# Nanobody design against a Lar family restriction alleviation protein

The target was a Lar family restriction alleviation protein from Enterobacterales.

Target sequence: MNSLTYLEWMKHLPKDDGSYSSCECPACGKKGLSYQYFGFDNGDIGWKVIWCETCKSGVKISRTKILEGASRLIDFQEQERFFETKPELKLIV

Starting nanobody, numbered sequentially: QVQLVESGGGLVRTGGSLRLSCAASGSGADIFWAKWYRQAPGLQREWIATIQESGKVTYASSVEGRFTGSRENEETVYLYLNNLEPEDTAVYYCEVKTLAYFRSYWGQGTQVTVSS

Co-folded model of the target and the binder:
């Protein structure tokens, strides 16, 4: 189902996060991508996951600036819980 | 699929040191966390350390101060065993949770034997 490569994901994503909810999933074509930032400790560099709410296909971006004011998960247990509550995610890493 | 290779075990004298390695390979081998366990003959498997995504490490009280975990990169973690005692003799296991499908993988274990 998720046969896309990392590069193919990057080609379909909008340049800013504000457009994800109206973006079509490159894997299934349905509208609606979600995202979540993750921090390493303190700082403005982290990583993020972007996924389709319909088919659960997604991608990890290992290094990104975290937008000012964006919600981010830094605590290890919160990060683990995020993924534990979403066992259906199929991430390209 | 992900494959784990554990290595670095061996025979050492009391007070000696070893470095254990746990390396993931294959598609989806990005480690979210790694945990080290050990199991001596006739005993239950014991958790000894957790290496988080950030590289932060937490330890069981039985090894704190003597063992040091570290993250080399997205695919490899280490466990440094210092000031080894005969009670540390065990098979040491690595469990890795990956981000792709958020699955756990186990290695086959590496033997550590500490002699007087």
């Amino acid at each position: 189902m998720n046969s896309l490569t990392y590069l193919e994901w990057m080609k379909h994503l909008p340049k800013d996060d504000g457009s994800y909810s109206s973006c079509e999933c490159p894997a299934c074509g349905k509208k609606g991508l979600s995202y979540q930032y993750f921090g390493f400790d303190n700082g403005d560099i982290g990583w993020k996951v972007i996924w389709c709410e319909t088919c659960k296909s997604g991608v990890k971006i290992s290094r990104t600036k975290i937008l000012e004011g964006a919600s981010r998960l830094i605590d290890f247990q919160e990060q683990e819980r995020f993924f534990e509550t979403k066992p259906e995610l199929k991430l390209i890493v | 699929q992900v494959q784990l290779v554990e290595s670095g075990g061996g025979l050492v004298r009391t007070g000696g040191s070893l470095r254990l390695s746990c390396a993931a390979s294959g598609s989806g081998a990005d480690i979210f966390w790694a945990k080290w366990y050990r199991q001596a003959p006739g005993l239950q498997r014991e958790w000894i350390a957790t290496i988080q995504e950030s590289g932060k490490v937490t330890y069981a009280s039985s090894v704190e101060g003597r063992f040091t975990g570290s993250r080399e990169n997205e695919e490899t973690v280490y466990l440094y065993l210092n000031n080894l005692e005969p009670e540390d003799t065990a098979v040491y296991y690595c469990e890795v949770k990956t981000l792709a499908y958020f699955r756990s993988y186990w290695g086959q274990g590496t033997q550590v034997t500490v002699s007087s």

All structures and outcomes below were predicted by a model, not measured.

## 1. Positions 30, 99 and 102

The substitutions were D to N at position 30 (CDR1), L to Y at 99 and F to D at 102 (both CDR3). On the target, D30 had contacted K60 and V93; L99, W47, K60 and F83; and F102, E80, F83 and E84.

Predicted binding was about equivalent, so the starting design stayed. The pose shifted: N30 lost the salt bridge to target K60, framework E74 formed one, and D102 had no stable partner. Y99 added target L91, possibly offsetting the losses.

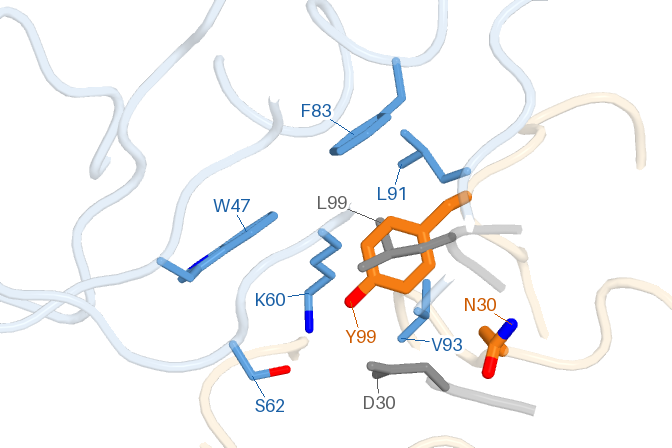
L99Y and D30N near target W47, K60, L91 and V93, with old side chains gray, new ones orange and target residues blue. Dashes in these pictures mark polar contacts in a single prediction; the text goes by what most predictions agree on, which may be fewer bonds.

## 2. Positions 53, 99 and 102

This step combined E to D at position 53 (CDR2), L to W at 99 and F to D at 102. E53 had rested against target W47, and L99 and F102 against target F83 and nearby residues.

Together they strongly disfavored predicted binding. No reliable pose emerged; tryptophan may have been too bulky.

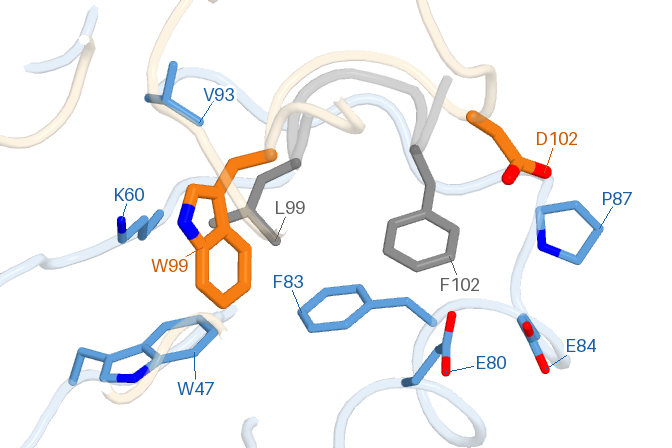
L99W and F102D overlaid on the earlier pose, near target W47, K60 and F83.

## 3. Positions 30, 33 and 101

The binder received D to N at position 30, W to D at 33 (CDR1) and Y to A at 101 (CDR3). D30 had paired with target K60, W33 had touched target F76 and hydrogen-bonded to E80, and Y101 had met target K90.

These substitutions compromised predicted affinity, and the pose was uncertain. Replacing an indole with a carboxylate beside target E80 plausibly contributed.

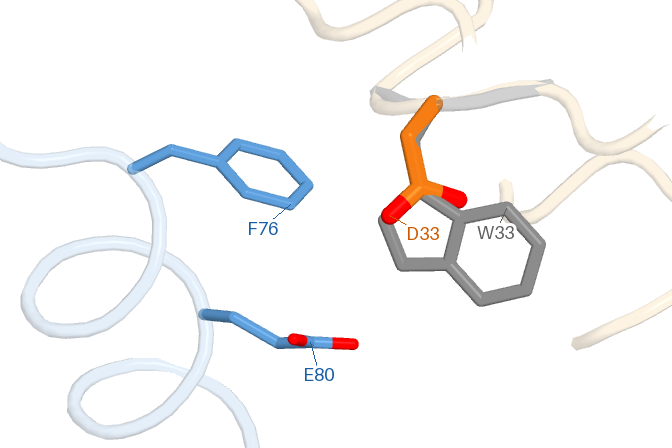
W33D overlaid on the earlier pose, beside target F76 and E80.

## 4. Position 100

A to F at position 100 enlarged a CDR3 residue that had only grazed target L91 and V93.

Modelled recognition improved, and this became the working design. F100 lay against target K90 and I92, while binder Y101 gained a backbone hydrogen bond to target L89. The ring probably covered nonpolar surface beyond alanine's reach.

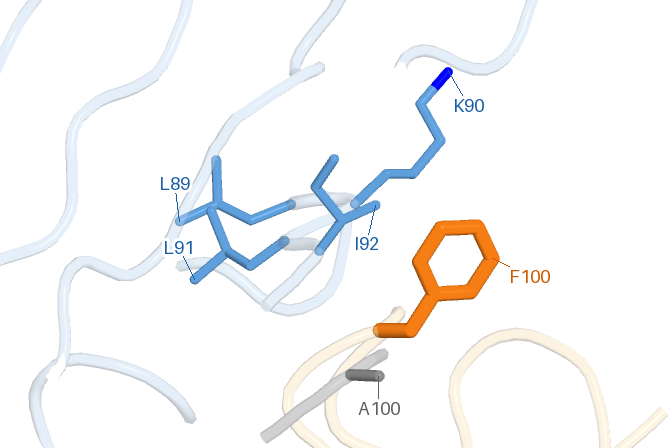
A100F beside target L89, K90, L91 and I92.

## 5. Positions 53 and 54

E to M at position 53 accompanied S to G at 54, both in CDR2. E53 had a hydrogen bond to target W47 and a salt bridge to K60; S54 had brushed target F40.

The model suggested little effect on recognition, and the pair was not kept. M53 lost both polar bonds but still leaned on target W47, which perhaps compensated.

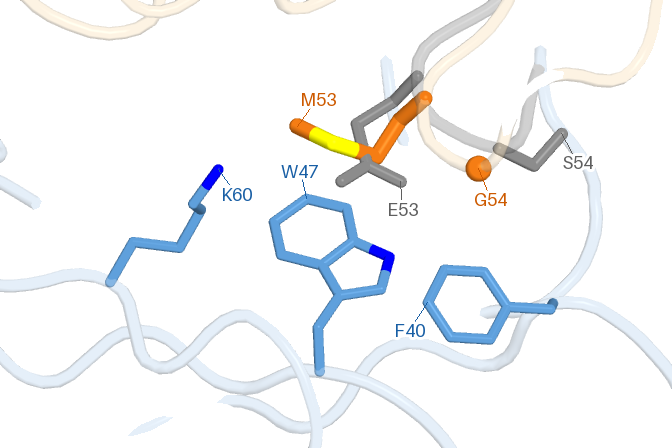
E53M and S54G near target F40, W47 and K60.

## 6. Positions 30, 52 and 99

The substitutions were D to E at position 30, Q to R at 52 (CDR2) and L to D at 99. The old residues had touched target V93, F76, and F83 with L91, respectively.

Predicted binding was far worse, with no dependable pose. Burying a charge against target F83 and L91 was a likely cost.

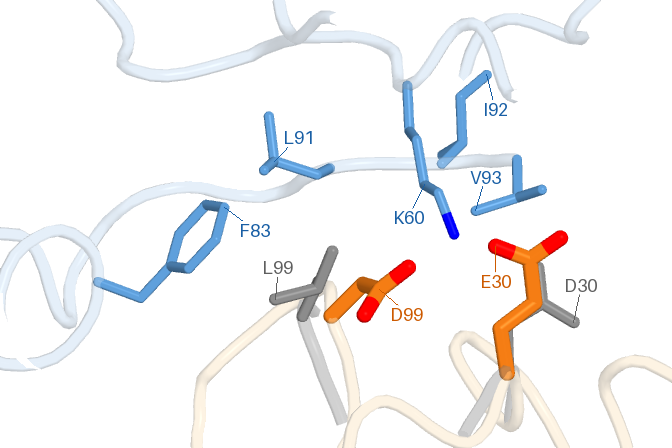
L99D and D30E overlaid on the earlier pose, near target K60, F83, L91 and V93.

## 7. Positions 32, 99 and 102

F to L at position 32 (CDR1) joined L to W at 99 and F to G at 102. All three old residues had touched target F83, with F32 also spanning target W47, F76, Q79 and E80.

The combination heavily disfavored modelled binding and gave no trustworthy pose. It may have dismantled the cluster around target F83.

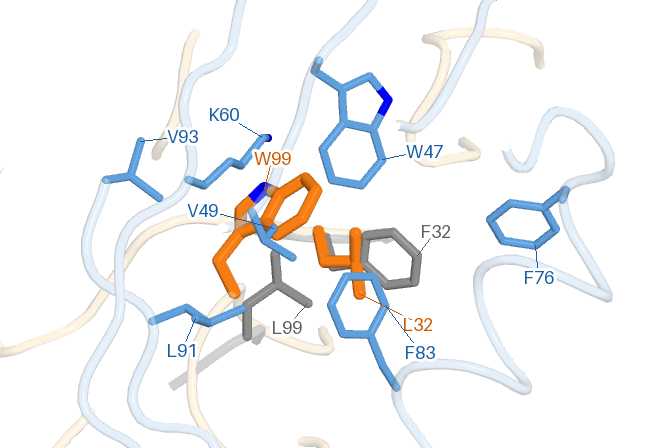
L99W and F32L overlaid on the earlier pose, near target W47, F76 and F83.

## 8. Positions 99, 100 and 102

CDR3 received L to M at position 99, F to L at 100 and F to Y at 102. On the target, L99 had met F83 and L91; F100, K90 and I92; and F102, F83 and E84.

Predicted affinity fell sharply. M99 exchanged target L91 for W47 and K60, L100 lost target I92, and Y102 kept the old partners. A looser hold on the target's C-terminal strand was a possible cause.

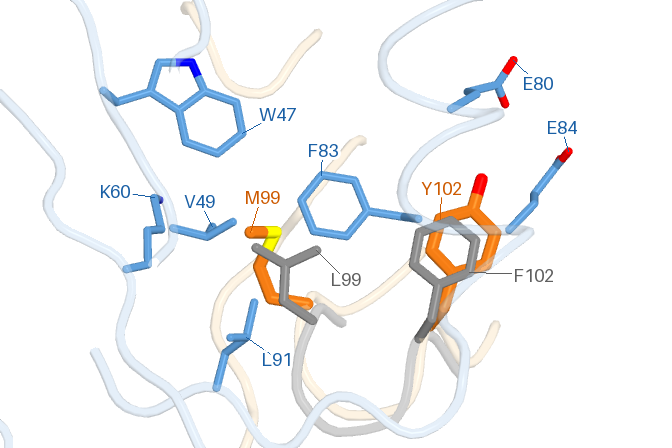
L99M and F102Y near target W47, K60, F83 and E84.

## 9. Position 102

F to I at position 102 replaced the ring lying on target F83 and E84.

Computed recognition was poorer than in the working design. I102 kept target F83 but traded E84 for P87 and L89, while binder F32 lost target F76, Q79 and E80. A flat ring probably suited this helix better than a branched chain.

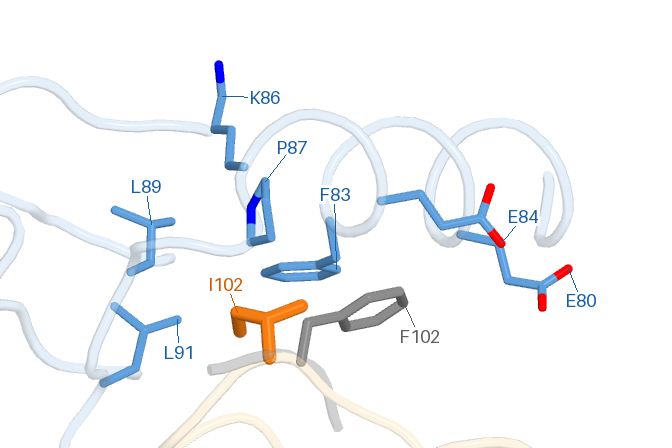
F102I among target F83, E84, P87 and L89.

## 10. Positions 52 and 100

Q to R at position 52 came with F to E at 100. Q52 had touched target F76, and F100 target K90 and I92.

The model suggested that the pair hindered recognition. R52 retained its partner, but E100 lost target I92 and formed no salt bridge with K90. Charge seemed a poor replacement for nonpolar area.

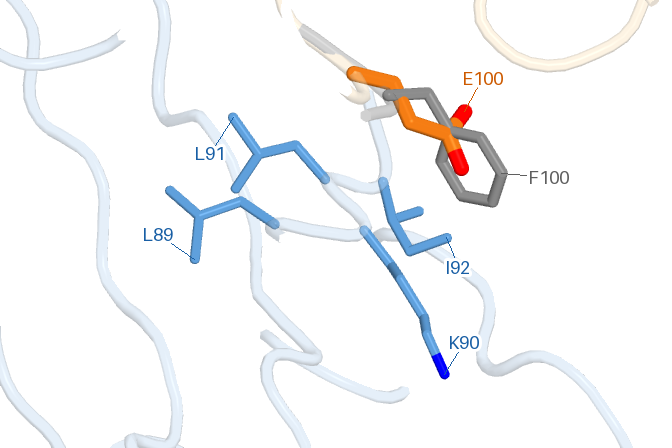
F100E beside target K90, L91 and I92.

## 11. Positions 54, 98 and 101

The substitutions were S to G at position 54, T to S at 98 (CDR3) and Y to R at 101. S54 had grazed target F40, and T98 had no lasting contact. Y101 had touched target E88 and K90 and hydrogen-bonded to L89 through the backbone.

Predicted binding was better, and all three entered the working design. R101 kept target L89 and K90, and binder E74 reached target V93. These contacts did not clearly explain the gain.

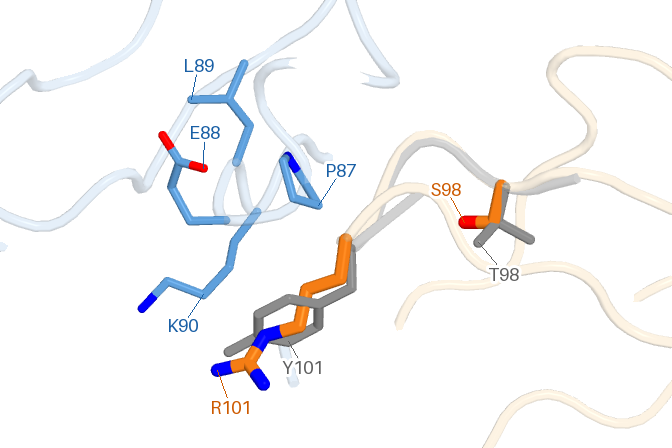
Y101R and T98S near target E88, L89 and K90.

## 12. Positions 29, 99 and 101

This step combined A to G at position 29 (CDR1), L to T at 99 and R to K at 101. A29 had skimmed target V93, L99 had met target F83 and L91, and R101 target L89 and K90.

The set strongly disfavored predicted binding. K101 preserved arginine's contacts, but G29 had no stable partner and T99 lost target L91. Threonine was probably too short and polar.

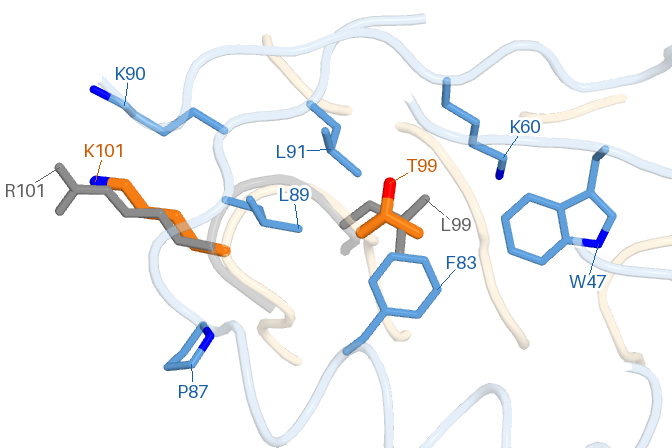
L99T and R101K near target F83, L89, K90 and L91.

## 13. Positions 54 and 99

G to L at position 54 accompanied L to V at 99. G54 had only brushed target F40, while L99 had contacted target F83 and L91.

Modelled affinity was severely compromised. L54 met target F40, G46, W47 and R63, and V99 added target K60, but binder F100 lost target K90 and binder R101 its backbone bond. CDR3 had apparently been unsettled.

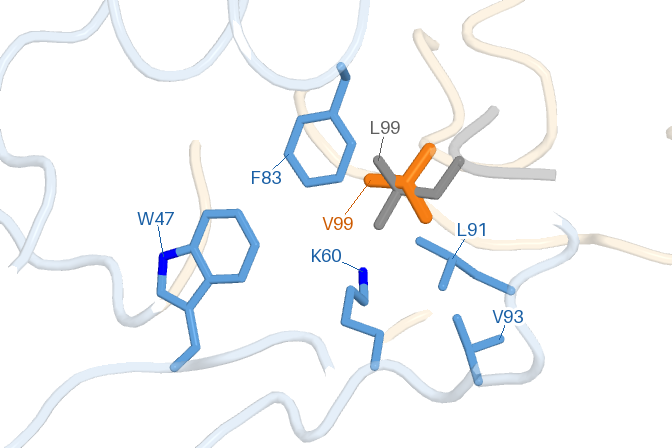
L99V near target W47, K60, F83 and L91.

## 14. Positions 101 and 102

R to F at position 101 came with F to I at 102. R101 had engaged target L89 and K90, and F102 target E80, F83 and E84.

Predicted recognition was much poorer. F101 made no persistent contact and I102 merely grazed target P87, suggesting that this end of CDR3 had lifted away.

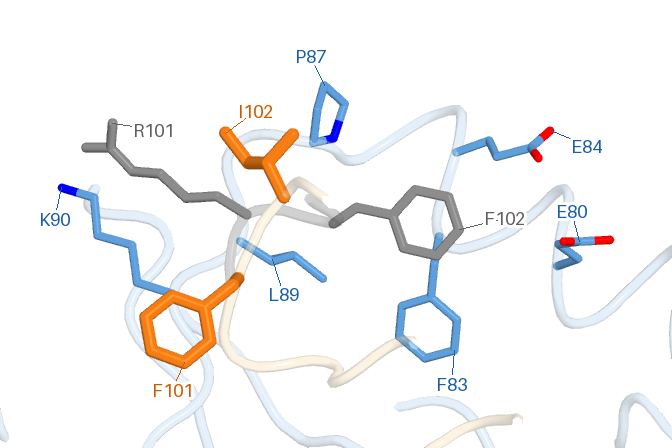
F102I and R101F near target F83, E84, P87 and K90.

## 15. Position 53

E to M at position 53 replaced a residue that lay on target W47 and formed a salt bridge with K60.

The model suggested that this hindered recognition. M53 touched both residues without the charge pairing, and binder L99 lost target L91. Given step 5, the acid's value seemed to depend on the surrounding sequence.

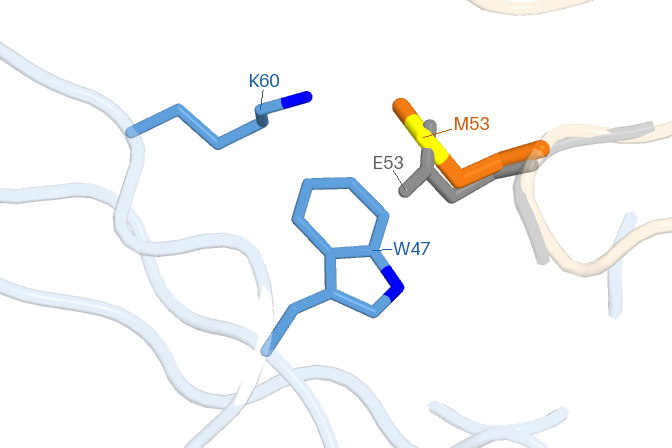
E53M beside target W47 and K60.

## 16. Position 99

L to V at position 99 shortened the side chain contacting target F83 and L91.

Predicted binding was far worse. V99 kept both partners, but binder F32 lost target F83 and binder E74 its salt bridge to target K60. The shorter, beta-branched residue probably disturbed neighboring packing.

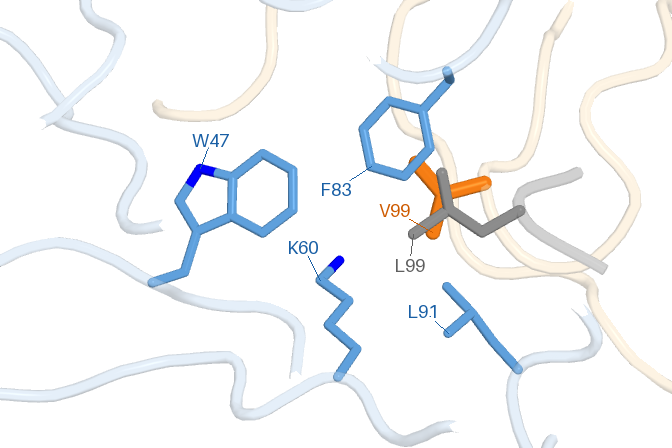
L99V among target W47, K60, F83 and L91.

## 17. Positions 52, 100 and 101

The substitutions were Q to V at position 52, F to Y at 100 and R to M at 101. On the target, Q52 had touched F76; F100, K90 and I92; and R101, L89 and K90.

Together they disfavored computed binding. V52 kept its partner, but Y100 lost target I92 and M101 retained only the backbone bond. Thinner packing along the strand may have been responsible.

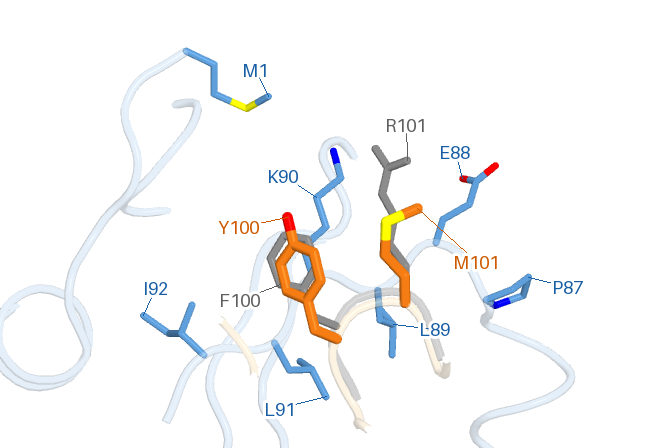
F100Y and R101M near target L89, K90 and I92.

## 18. Positions 30 and 102

D to F at position 30 joined F to Y at 102. D30 had touched only target V93, and F102 target E80, F83 and E84.

The pair boosted predicted affinity and was kept. F30 spread over target K60, L91, I92 and V93, Y102 traded target E80 for P87, and binder L99 gained a backbone hydrogen bond to target L91. Broader nonpolar coverage was a plausible reason, though neither substitution was tried alone.

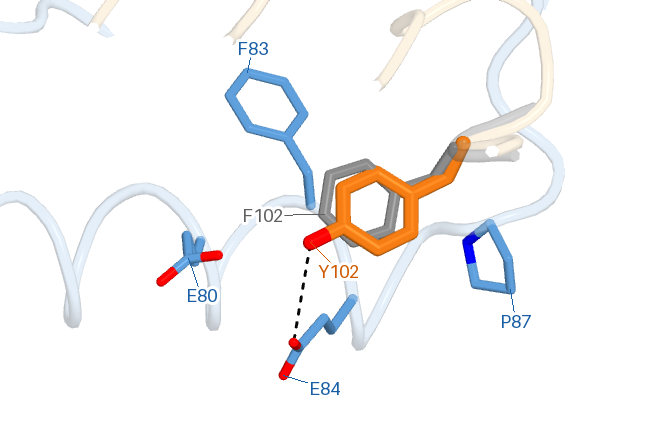
F102Y beside target E80, F83, E84 and P87.

## Final design

The best design carried the substitutions of steps 4, 11 and 18. Its predicted binding was far better than the start's, and its interface was modelled with confidence.

Final sequence: QVQLVESGGGLVRTGGSLRLSCAASGSGAFIFWAKWYRQAPGLQREWIATIQEGGKVTYASSVEGRFTGSRENEETVYLYLNNLEPEDTAVYYCEVKSLFRYRSYWGQGTQVTVSS

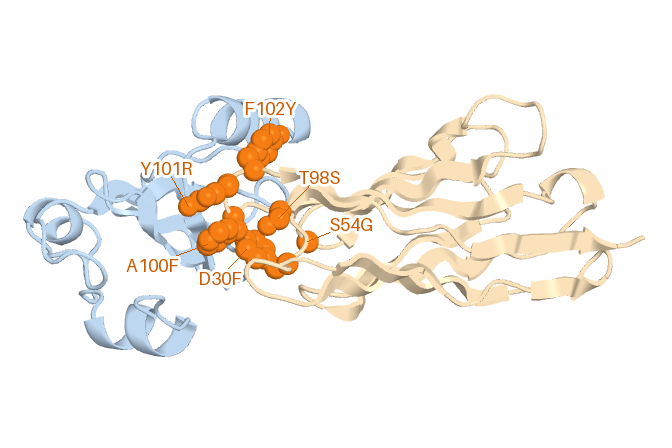
The final complex, with the target pale blue, the binder pale orange and side chains differing from the start as orange spheres.

## What the predictions favored

The predictions favored aromatic residues at binder positions 32, 33 and 102, against the target helix from F76 to E84. Along the target's C-terminal strand they favored phenylalanine at binder position 100 and backbone hydrogen bonds from 99 and 101. F30 and R101 were also favored, but only in combinations. Binder E53 and E74 supplied acidic partners for target K60.

Leucine was the safest choice at binder position 99, bridging target F83 and L91. Valine alone was very costly there, and only tyrosine appeared in a variant that held level. The predictions also argued against isoleucine at 102 and against removing the acid at 53, and less directly against acids at 33, 99 and 100.